Client: The target is a MaoC dehydratase-like protein from Actinomycetes, possibly a single domain of it.

Target sequence: MTPRIPQEFDDIPFAALVPGSVHTGRYPVTTELVAAYDRLTGSGPARADGVAPSSVFSTFDPVYRAMGGRMEQGSVHVGQRILPFADARVGDVLDVTVTVAEAAYVRDRPTVVLEVDYRRGDELVARTRSTILWGFSS

Starting binder, a 94-residue minibinder: GKYSLSDPGFLPDKVKPFIQPRPDDPNQGPTDLEVIEVDEPDPEKKVEKILEYAVKKSKEEGRNYSVYAINENNEIKLIAVIEDGKVIIVFPLN

The two are predicted to dock like this:
């Protein structure tokens, strides 16, 4: 029997989310990351060598590391918009800022909106906005 | 919006479907994703085959999954949620 990989983070309950709160972390842009997400872009327009596709910002891994936790069990990620402003490149280590933009019941569903900024120094590289039904099926 | 399991719609052109563990999965990593490639010209049957693949993957690996589509405008939309080898939520695509 292969042992389970230990959970790195605990779940964050909906009640612990504070609207307007800000969390910070870092996001290294690696060759492995770029290769994984290149599969989502398919045969689209050519990118310069070492430039990451915008889809690398779709992962929640840097969000969880900034927040110190994961989505509550049963959460449903409904959708996400990725706004690229500058190129991310292999070797970048981006500063991550996660804002809990909304955390409220909407039509009796615990609804969370996370807004995430990815920066290289003072330069905004990308912003994401994700809508999650937090703990929806738990 | 109304939503149901029996009316998933069809997959529009220039949309790339993919599957990854649900966001609450404690064992996922940032590169845990897979593009779903289905050889099916009928758009409605293509969605059905994507869901069939996702259900099979969930059963074989004992994991819960989310199926998404990403379009050329960097918009990601949820197609379906798979739990314990069953489709539990389907979002309309039309």
């Amino acid at each position: 029997m292969t042992p389970r990989i230990p959970q790195e983070f605990d779940d964050i309950p909906f009640a612990a989310l504070v609207p307007g709160s800000v969390h910070t972390g870092r996001y290294p842009v690696t060759t492995e990351l770029v290769a994984a997400y290149d599969r989502l872009t398919g045969s689209g327009p050519a990118r310069a060598d070492g430039v990451a596709p915008s889809s690398v910002f779709s992962t929640f891994d840097p969000v969880y590391r900034a927040m110190g936790g994961r989505m509550e069990q049963g959460s449903v990620h409904v959708g996400q918009r990725i706004l690229p402003f500058a190129d991310a490149r292999v070797g970048d280590v981006l500063d991550v800022t996660v804002t809990v933009a909304e955390a409220a019941y909407v039509r009796d569903r615990p609804t969370v909106v996370l807004e995430v900024d990815y920066r290289r120094g003072d330069e905004l590289v990308a912003r994401t906005r994700s809508t999650i039904l937090w703990g929806f099926s738990s | 919006g109304k939503y149901s399991l029996s009316d998933p719609g069809f997959l529009p052109d220039k949309v790339k479907p993919f599957i990854q563990p649900r966001p609450d999965d404690p064992n996922q990593g940032p590169t845990d994703l897979e593009v779903i490639e289905v050889d099916e010209p009928d758009p409605e049957k293509k969605v059905e085959k994507i869901l069939e693949y996702a259900v099979k993957k969930s059963k074989e690996e004992g994991r819960n999954y989310s199926v998404y589509a990403i379009n050329e405008n960097n918009e990601i939309k949820l197609i379906a949620v798979i739990e314990d080898g069953k489709v539990i939520i389907v979002f309309p695509l039309n």

What does the site look like?

Consultant: The binder's third strand pairs with the target strand running from V78 to I82. A long binder loop crosses target Y64 and the loop around M71, then reaches a target helix bearing Y37 and L40. All structures and outcomes here come from computational prediction, with no experimental measurement behind them.

Client: What does the binder mutation L78S do?

Consultant: It is predicted to be very damaging. Binder L78, in the third strand, shares backbone hydrogen bonds with target V78 and rests against it. With serine, the binder has no reliable placement. Losing nonpolar bulk may matter in this sequence, but there are no new contacts to inspect.

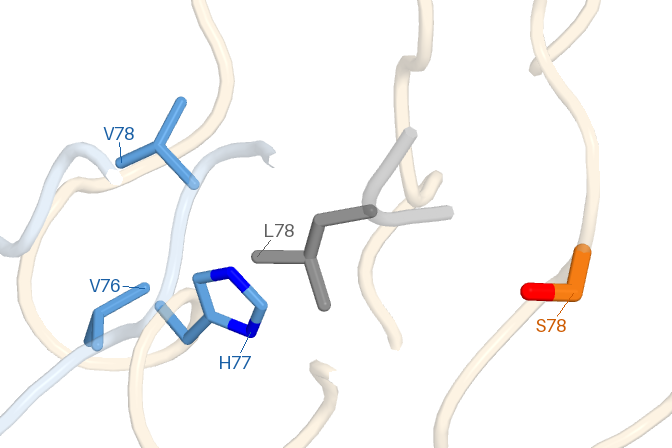
L78S overlaid on the parent pose near target V76, H77 and V78, with the old side chain gray, the new one orange and target residues blue. Each close-up shows one of several predicted models, with close polar atoms joined by dashes; the text goes by what most predictions agree on, which may be fewer bonds.

Client: How about P23I?

Consultant: That design ranks far worse. Binder P23, in the long loop, touches target M71 and makes a backbone hydrogen bond to target Y64. The variant cannot be docked with confidence. Proline restricts the backbone, so this sequence may depend on that stiffness.

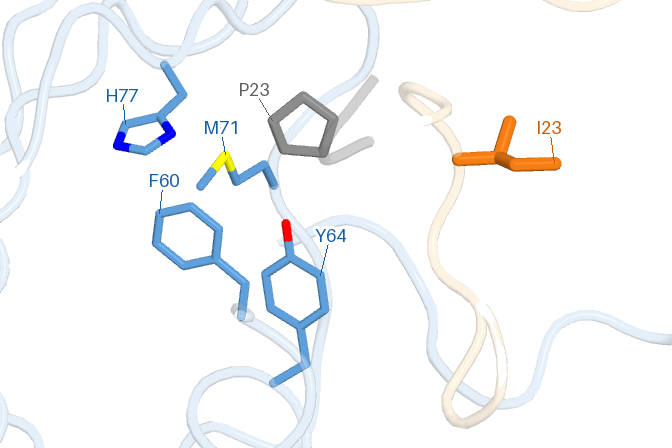
P23I superimposed on the parent pose, beside target F60, Y64, M71 and H77.

Client: What happens with K16A+F18L+E75S?

Consultant: Predicted binding is sharply reduced. Binder K16 and first-strand F18 both lean on target L40, while third-strand E75 forms a salt bridge with target R81. The mutations trim the first pair and remove that charge, and no dependable complex emerges. The blame cannot be divided among them.

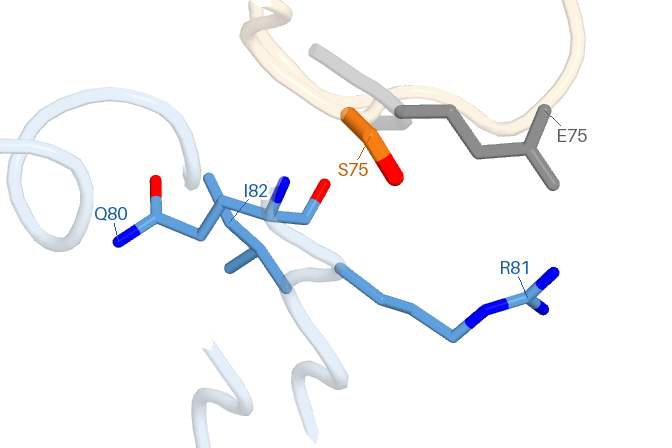
E75S overlaid on the parent pose, with target Q80, R81 and I82.

Client: And L78R?

Consultant: The calculation strongly disfavors it and leaves the binding mode uncertain. A long, charged arginine is plausibly a poor partner for nonpolar target V78, which the leucine lies against.

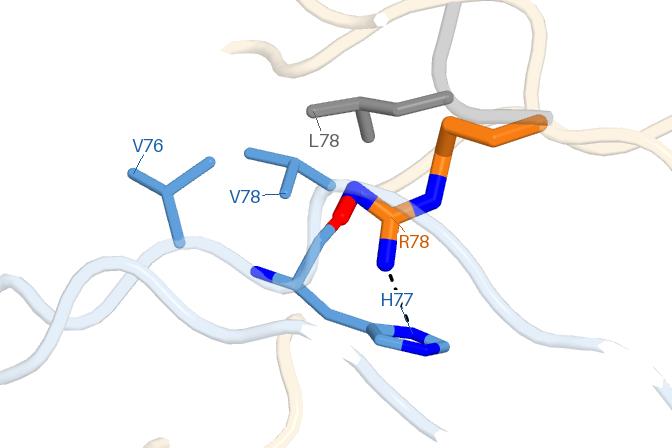
L78R near target V76, H77 and V78.

Client: What about P92E?

Consultant: It is predicted to be highly advantageous, and this design becomes the parent sequence. Neither residue at this loop position near the binder's C-terminus keeps a consistent contact with the target, and binder Y68 even loses its hydrogen bond to target H77. The contacts do not explain the gain, though removing proline might let the tail settle differently.

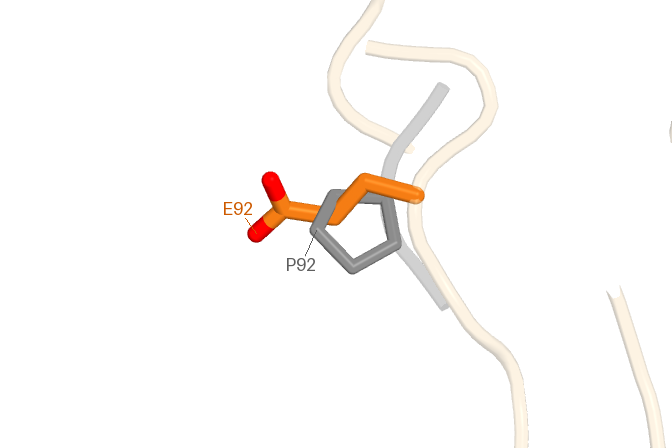
P92E with the old binder superimposed on the new pose, and no target residue near enough to draw.

Client: How does L78S fare on this parent sequence?

Consultant: It again ranks far worse. The leucine still lies against target V78, and the serine variant has no trustworthy pose. P92E alone does not make this mutation acceptable.

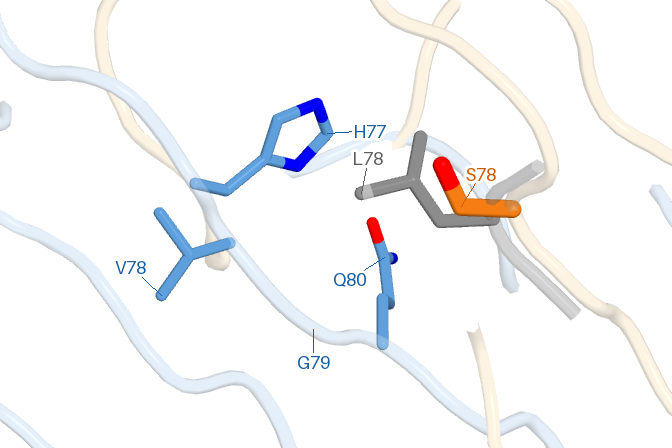
L78S overlaid on the parent pose, alongside target H77, V78, G79 and Q80.

Client: What does P23I+L78S+F91E give?

Consultant: Predicted binding is improved, so all three mutations join P92E in the parent sequence. Binder I23 keeps the backbone bond to target Y64 and reaches beyond M71 to F60, S75, V76, H77 and I132, a largely nonpolar patch that suits isoleucine. Binder S78 pairs with target V78 and hydrogen bonds to the backbone of target H77. Binder F91 only grazes target V78, and its replacement makes no lasting contact. Elsewhere, binder Q20 gains a hydrogen bond to target Y37, and binder R22 one to target G74.

Client: How does that square with the single mutations?

Consultant: The surrounding sequence seems to matter. P23I is harmful in the starting binder, and L78S both there and with P92E, so neither is a general improvement. F91E is never seen alone, and no one mutation can take the credit.

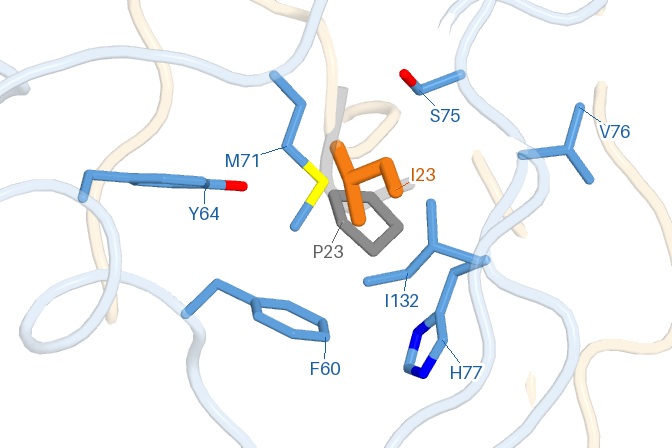
P23I among target F60, Y64, M71, S75, V76, H77 and I132.

Client: What is the prediction for R22N+D24E+E75I?

Consultant: It is very harmful. Binder R22 hydrogen bonds to the backbone of target G74 and S75, whereas the shorter asparagine holds no stable contact. Binder E24 stays against target Q73 and bonds to both backbone positions, and binder I75 touches target R81 where the glutamate only skims it. Binder I23 also loses target V76. Losing the arginine is a plausible cause, but it is not isolated.

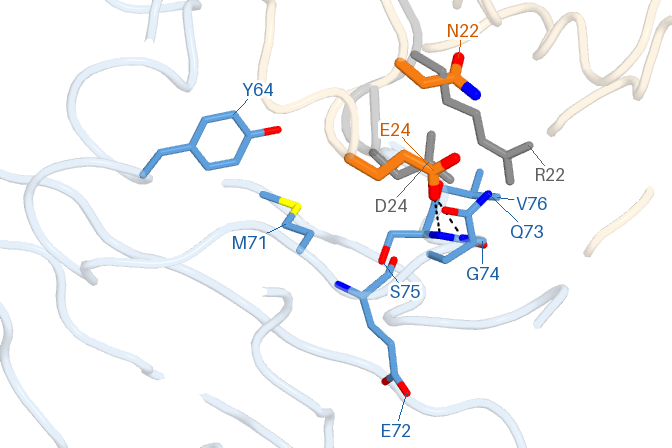
D24E and R22N beside target Y64 and the stretch from M71 to V76.

Client: And D24E+I70V+E75D?

Consultant: This design ranks far below the parent sequence. Binder D75 gains a salt bridge with target R81, and second-strand position 70 remains marginal to the interface. Binder E24 adds contact with target M71 but loses the backbone bond to Q73. Binder Q20 and I23 also let go of target Y37 and V76, respectively. A disturbed loop may outweigh the new charge pair.

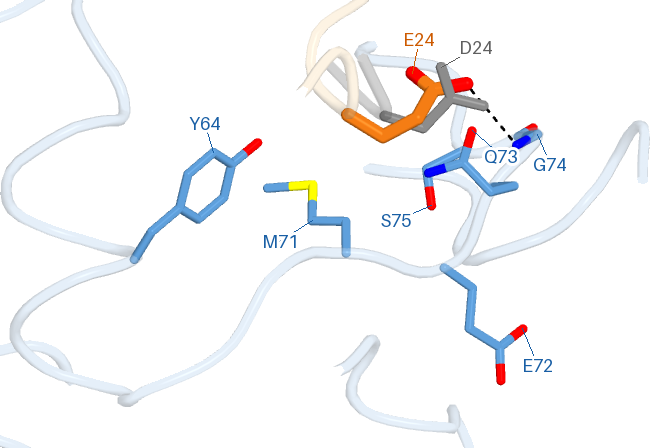
D24E with target Y64, M71, E72, Q73, G74 and S75.

Client: What does E34L do?

Consultant: Predicted binding is greatly reduced, and the binder's placement becomes unreliable. Binder E34 is a loop residue with no persistent target contact, so the contacts offer no explanation. Its charge might support the loop or complement nearby target R39.

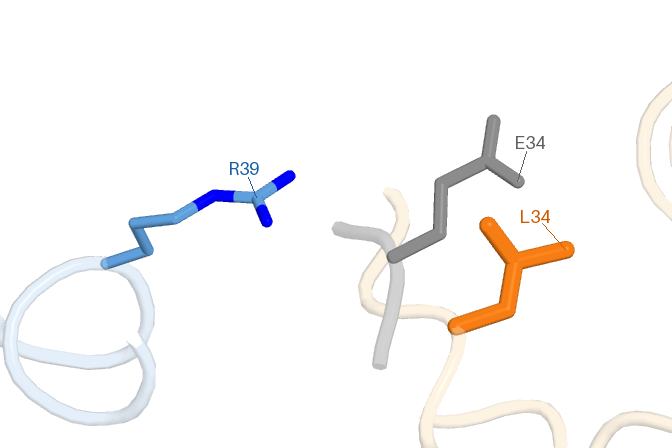
E34L superimposed on the parent pose, near target R39.

Client: How about E34D+Y68D+E75H?

Consultant: It is heavily disfavored, with no credible docked structure. Binder Y68, in the second strand, rests against target H77 and hydrogen bonds to it again in the current parent sequence. Aspartate cannot supply that ring. Binder E34 and E75 contribute little direct contact, but their mutations may also be responsible.

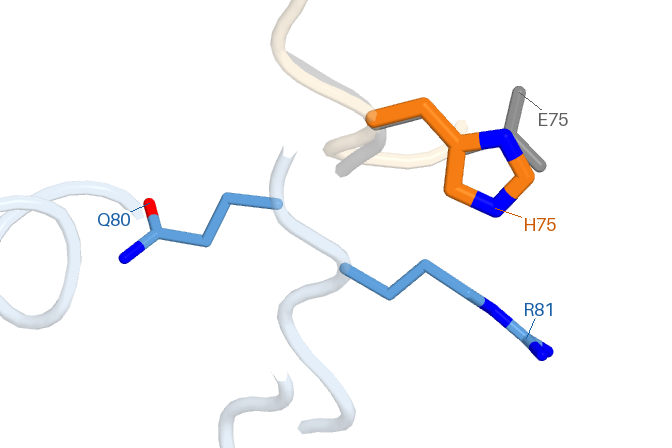
E75H next to target Q80 and R81.

Client: What happens with L93Q?

Consultant: The design ranks worse. Binder L93, in the tail, nestles against target V76, L133 and F136 and makes a backbone hydrogen bond to target R109. Glutamine maintains none of this, and binder I76 loses its packing against target Q80. That greasy patch appears to prefer a hydrophobic side chain.

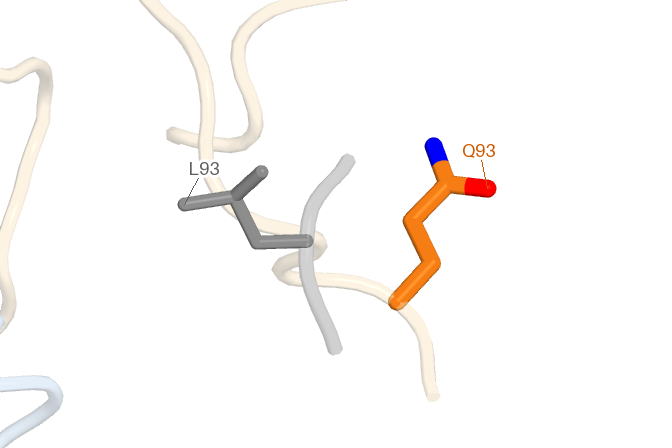
L93Q with the old binder overlaid on the new pose, and no target residue within drawing range.

Client: And F18S+P30F+N74A?

Consultant: These are predicted to be severely damaging together. Binder S18 gives up target L40. In the loop, binder F30 keeps the backbone bond to target Y37 but trades the proline's contacts with T2, T59 and D61 for Y37, S58 and H77. Binder A74 touches target S55, losing the asparagine's strand pairing with target I82. The whole binder shifts, so the new contacts probably reflect a less suitable fit.

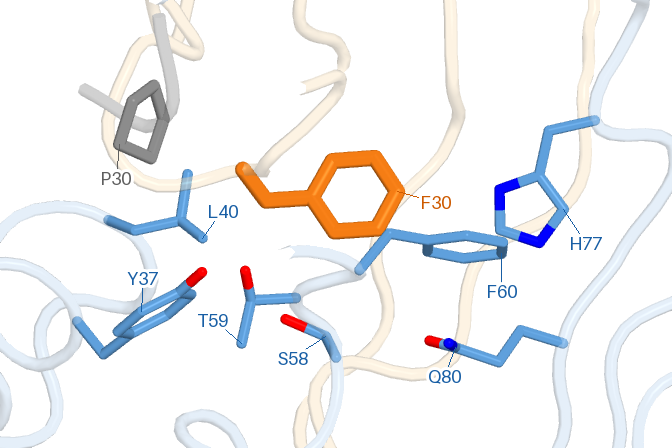
P30F with the old binder laid over the new pose, among target Y37, L40, S58, T59, F60, H77 and Q80.

Client: What about F18A alone?

Consultant: It ranks far worse, and no convincing pose remains. Alanine removes the ring that covers target L40. The ring probably anchors this contact, supports the binder's own fold, or both.

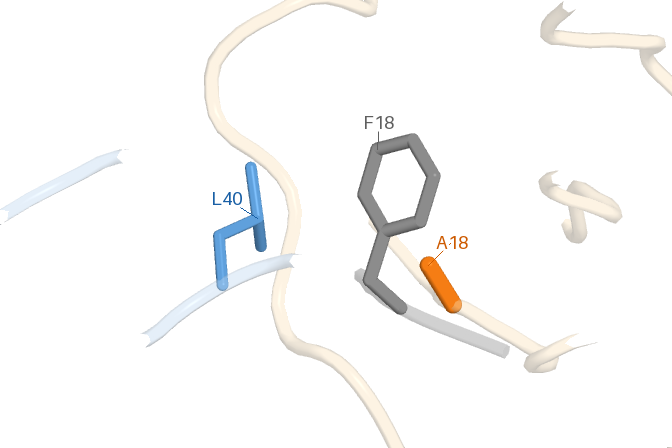
F18A beside target L40.

Client: How does I23K+E34R+Y68W fare?

Consultant: Predicted binding drops steeply. Binder K23 retains target F60, Y64, M71 and H77 and bonds to the backbone of S58, but loses S75, V76 and I132. Binder W68 still touches target H77 without the tyrosine's hydrogen bond, and binder R34, like the glutamate, stays unengaged. Putting a charge in the nonpolar patch may be costly, although the other mutations could contribute.

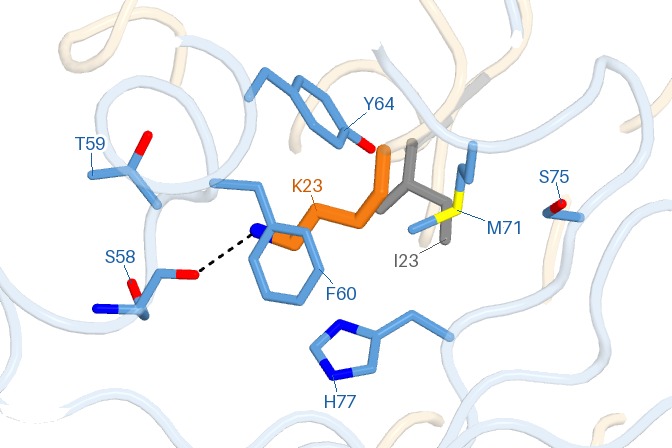
I23K amid target S58, T59, F60, Y64, M71, S75 and H77.

Client: What does Q28S do?

Consultant: It is predicted to be tolerated, ranking about level with the parent sequence, which stays as it is. Binder Q28, in the long loop, touches target I5 and Y64 and hydrogen bonds to Y64, while serine only brushes target R4 and R70. Binder D32 loses a salt bridge with target R4, and binder D25 gains a backbone bond to target R70. The glutamine's contacts seem dispensable or compensated.

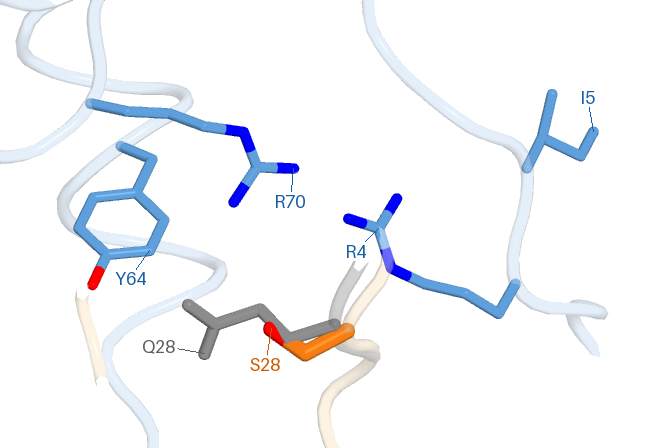
Q28S with target R4, I5, Y64 and R70.

Client: And F18M+N73R+I76F?

Consultant: The calculation disfavors it by a wide margin. Binder M18 fails to hold target L40, and binder position 73 stays at the fringe of target I82. Third-strand F76 keeps the backbone pairing with target Q80 and adds contact with S58 and I82, yet the binder's Q20 and I23 lose target Y37 and V76. Removing F18 is a reasonable suspect, given F18A, but the cause is not isolated.

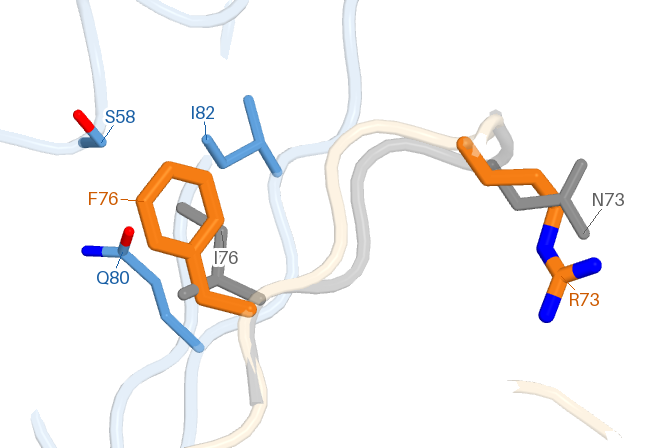
I76F and N73R near target S58, Q80 and I82.

Client: What about R22F+D24N+S78M?

Consultant: It is predicted to be very harmful, and the complex cannot be modelled with confidence. In the parent sequence, binder R22 and D24 hydrogen bond to the target loop from Q73 to S75, and binder S78 to the backbone of target H77. Phenylalanine and methionine lack comparable polar groups, which may contribute.

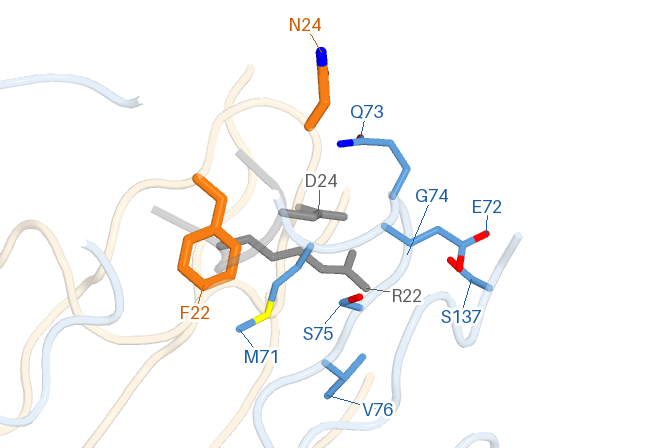
D24N and R22F overlaid on the parent pose, with target M71 through V76 and S137.

Client: Which design is best overall?

Consultant: The one carrying P23I+L78S+F91E+P92E. It ranks far better than the start, and its predicted interface is confident.

Final sequence: GKYSLSDPGFLPDKVKPFIQPRIDDPNQGPTDLEVIEVDEPDPEKKVEKILEYAVKKSKEEGRNYSVYAINENNEIKSIAVIEDGKVIIVEELN

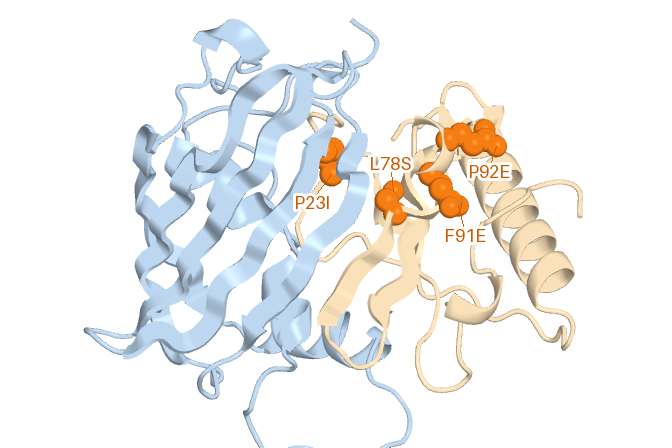
The whole final complex, with the target pale blue, the binder pale orange and side chains that differ from the start as orange spheres.

Client: So what does this target want from a binder?

Consultant: The predictions favor backbone pairing of binder positions 74, 76 and 78 with target I82, Q80 and V78, flanked by hydrophobic contacts. These are binder F18 against target L40, binder I23 in the patch around target F60 and M71, and binder L93 against target V76, L133 and F136. Isoleucine at 23 and serine at 78 are favored only in combination with each other and the glutamates at 91 and 92.

The best design also uses binder R22 and D24 to hydrogen bond to the target's Q73 to S75 loop, and binder Y68 to meet target H77, though none is varied alone. Binder position 28 accepts a smaller polar residue. The predictions argue against shrinking binder F18, making L93 polar, or putting arginine at 78 or leucine at 34. They also caution against judging by contacts alone, since added contacts can accompany a worse design, and a residue without any, such as E92, can matter greatly.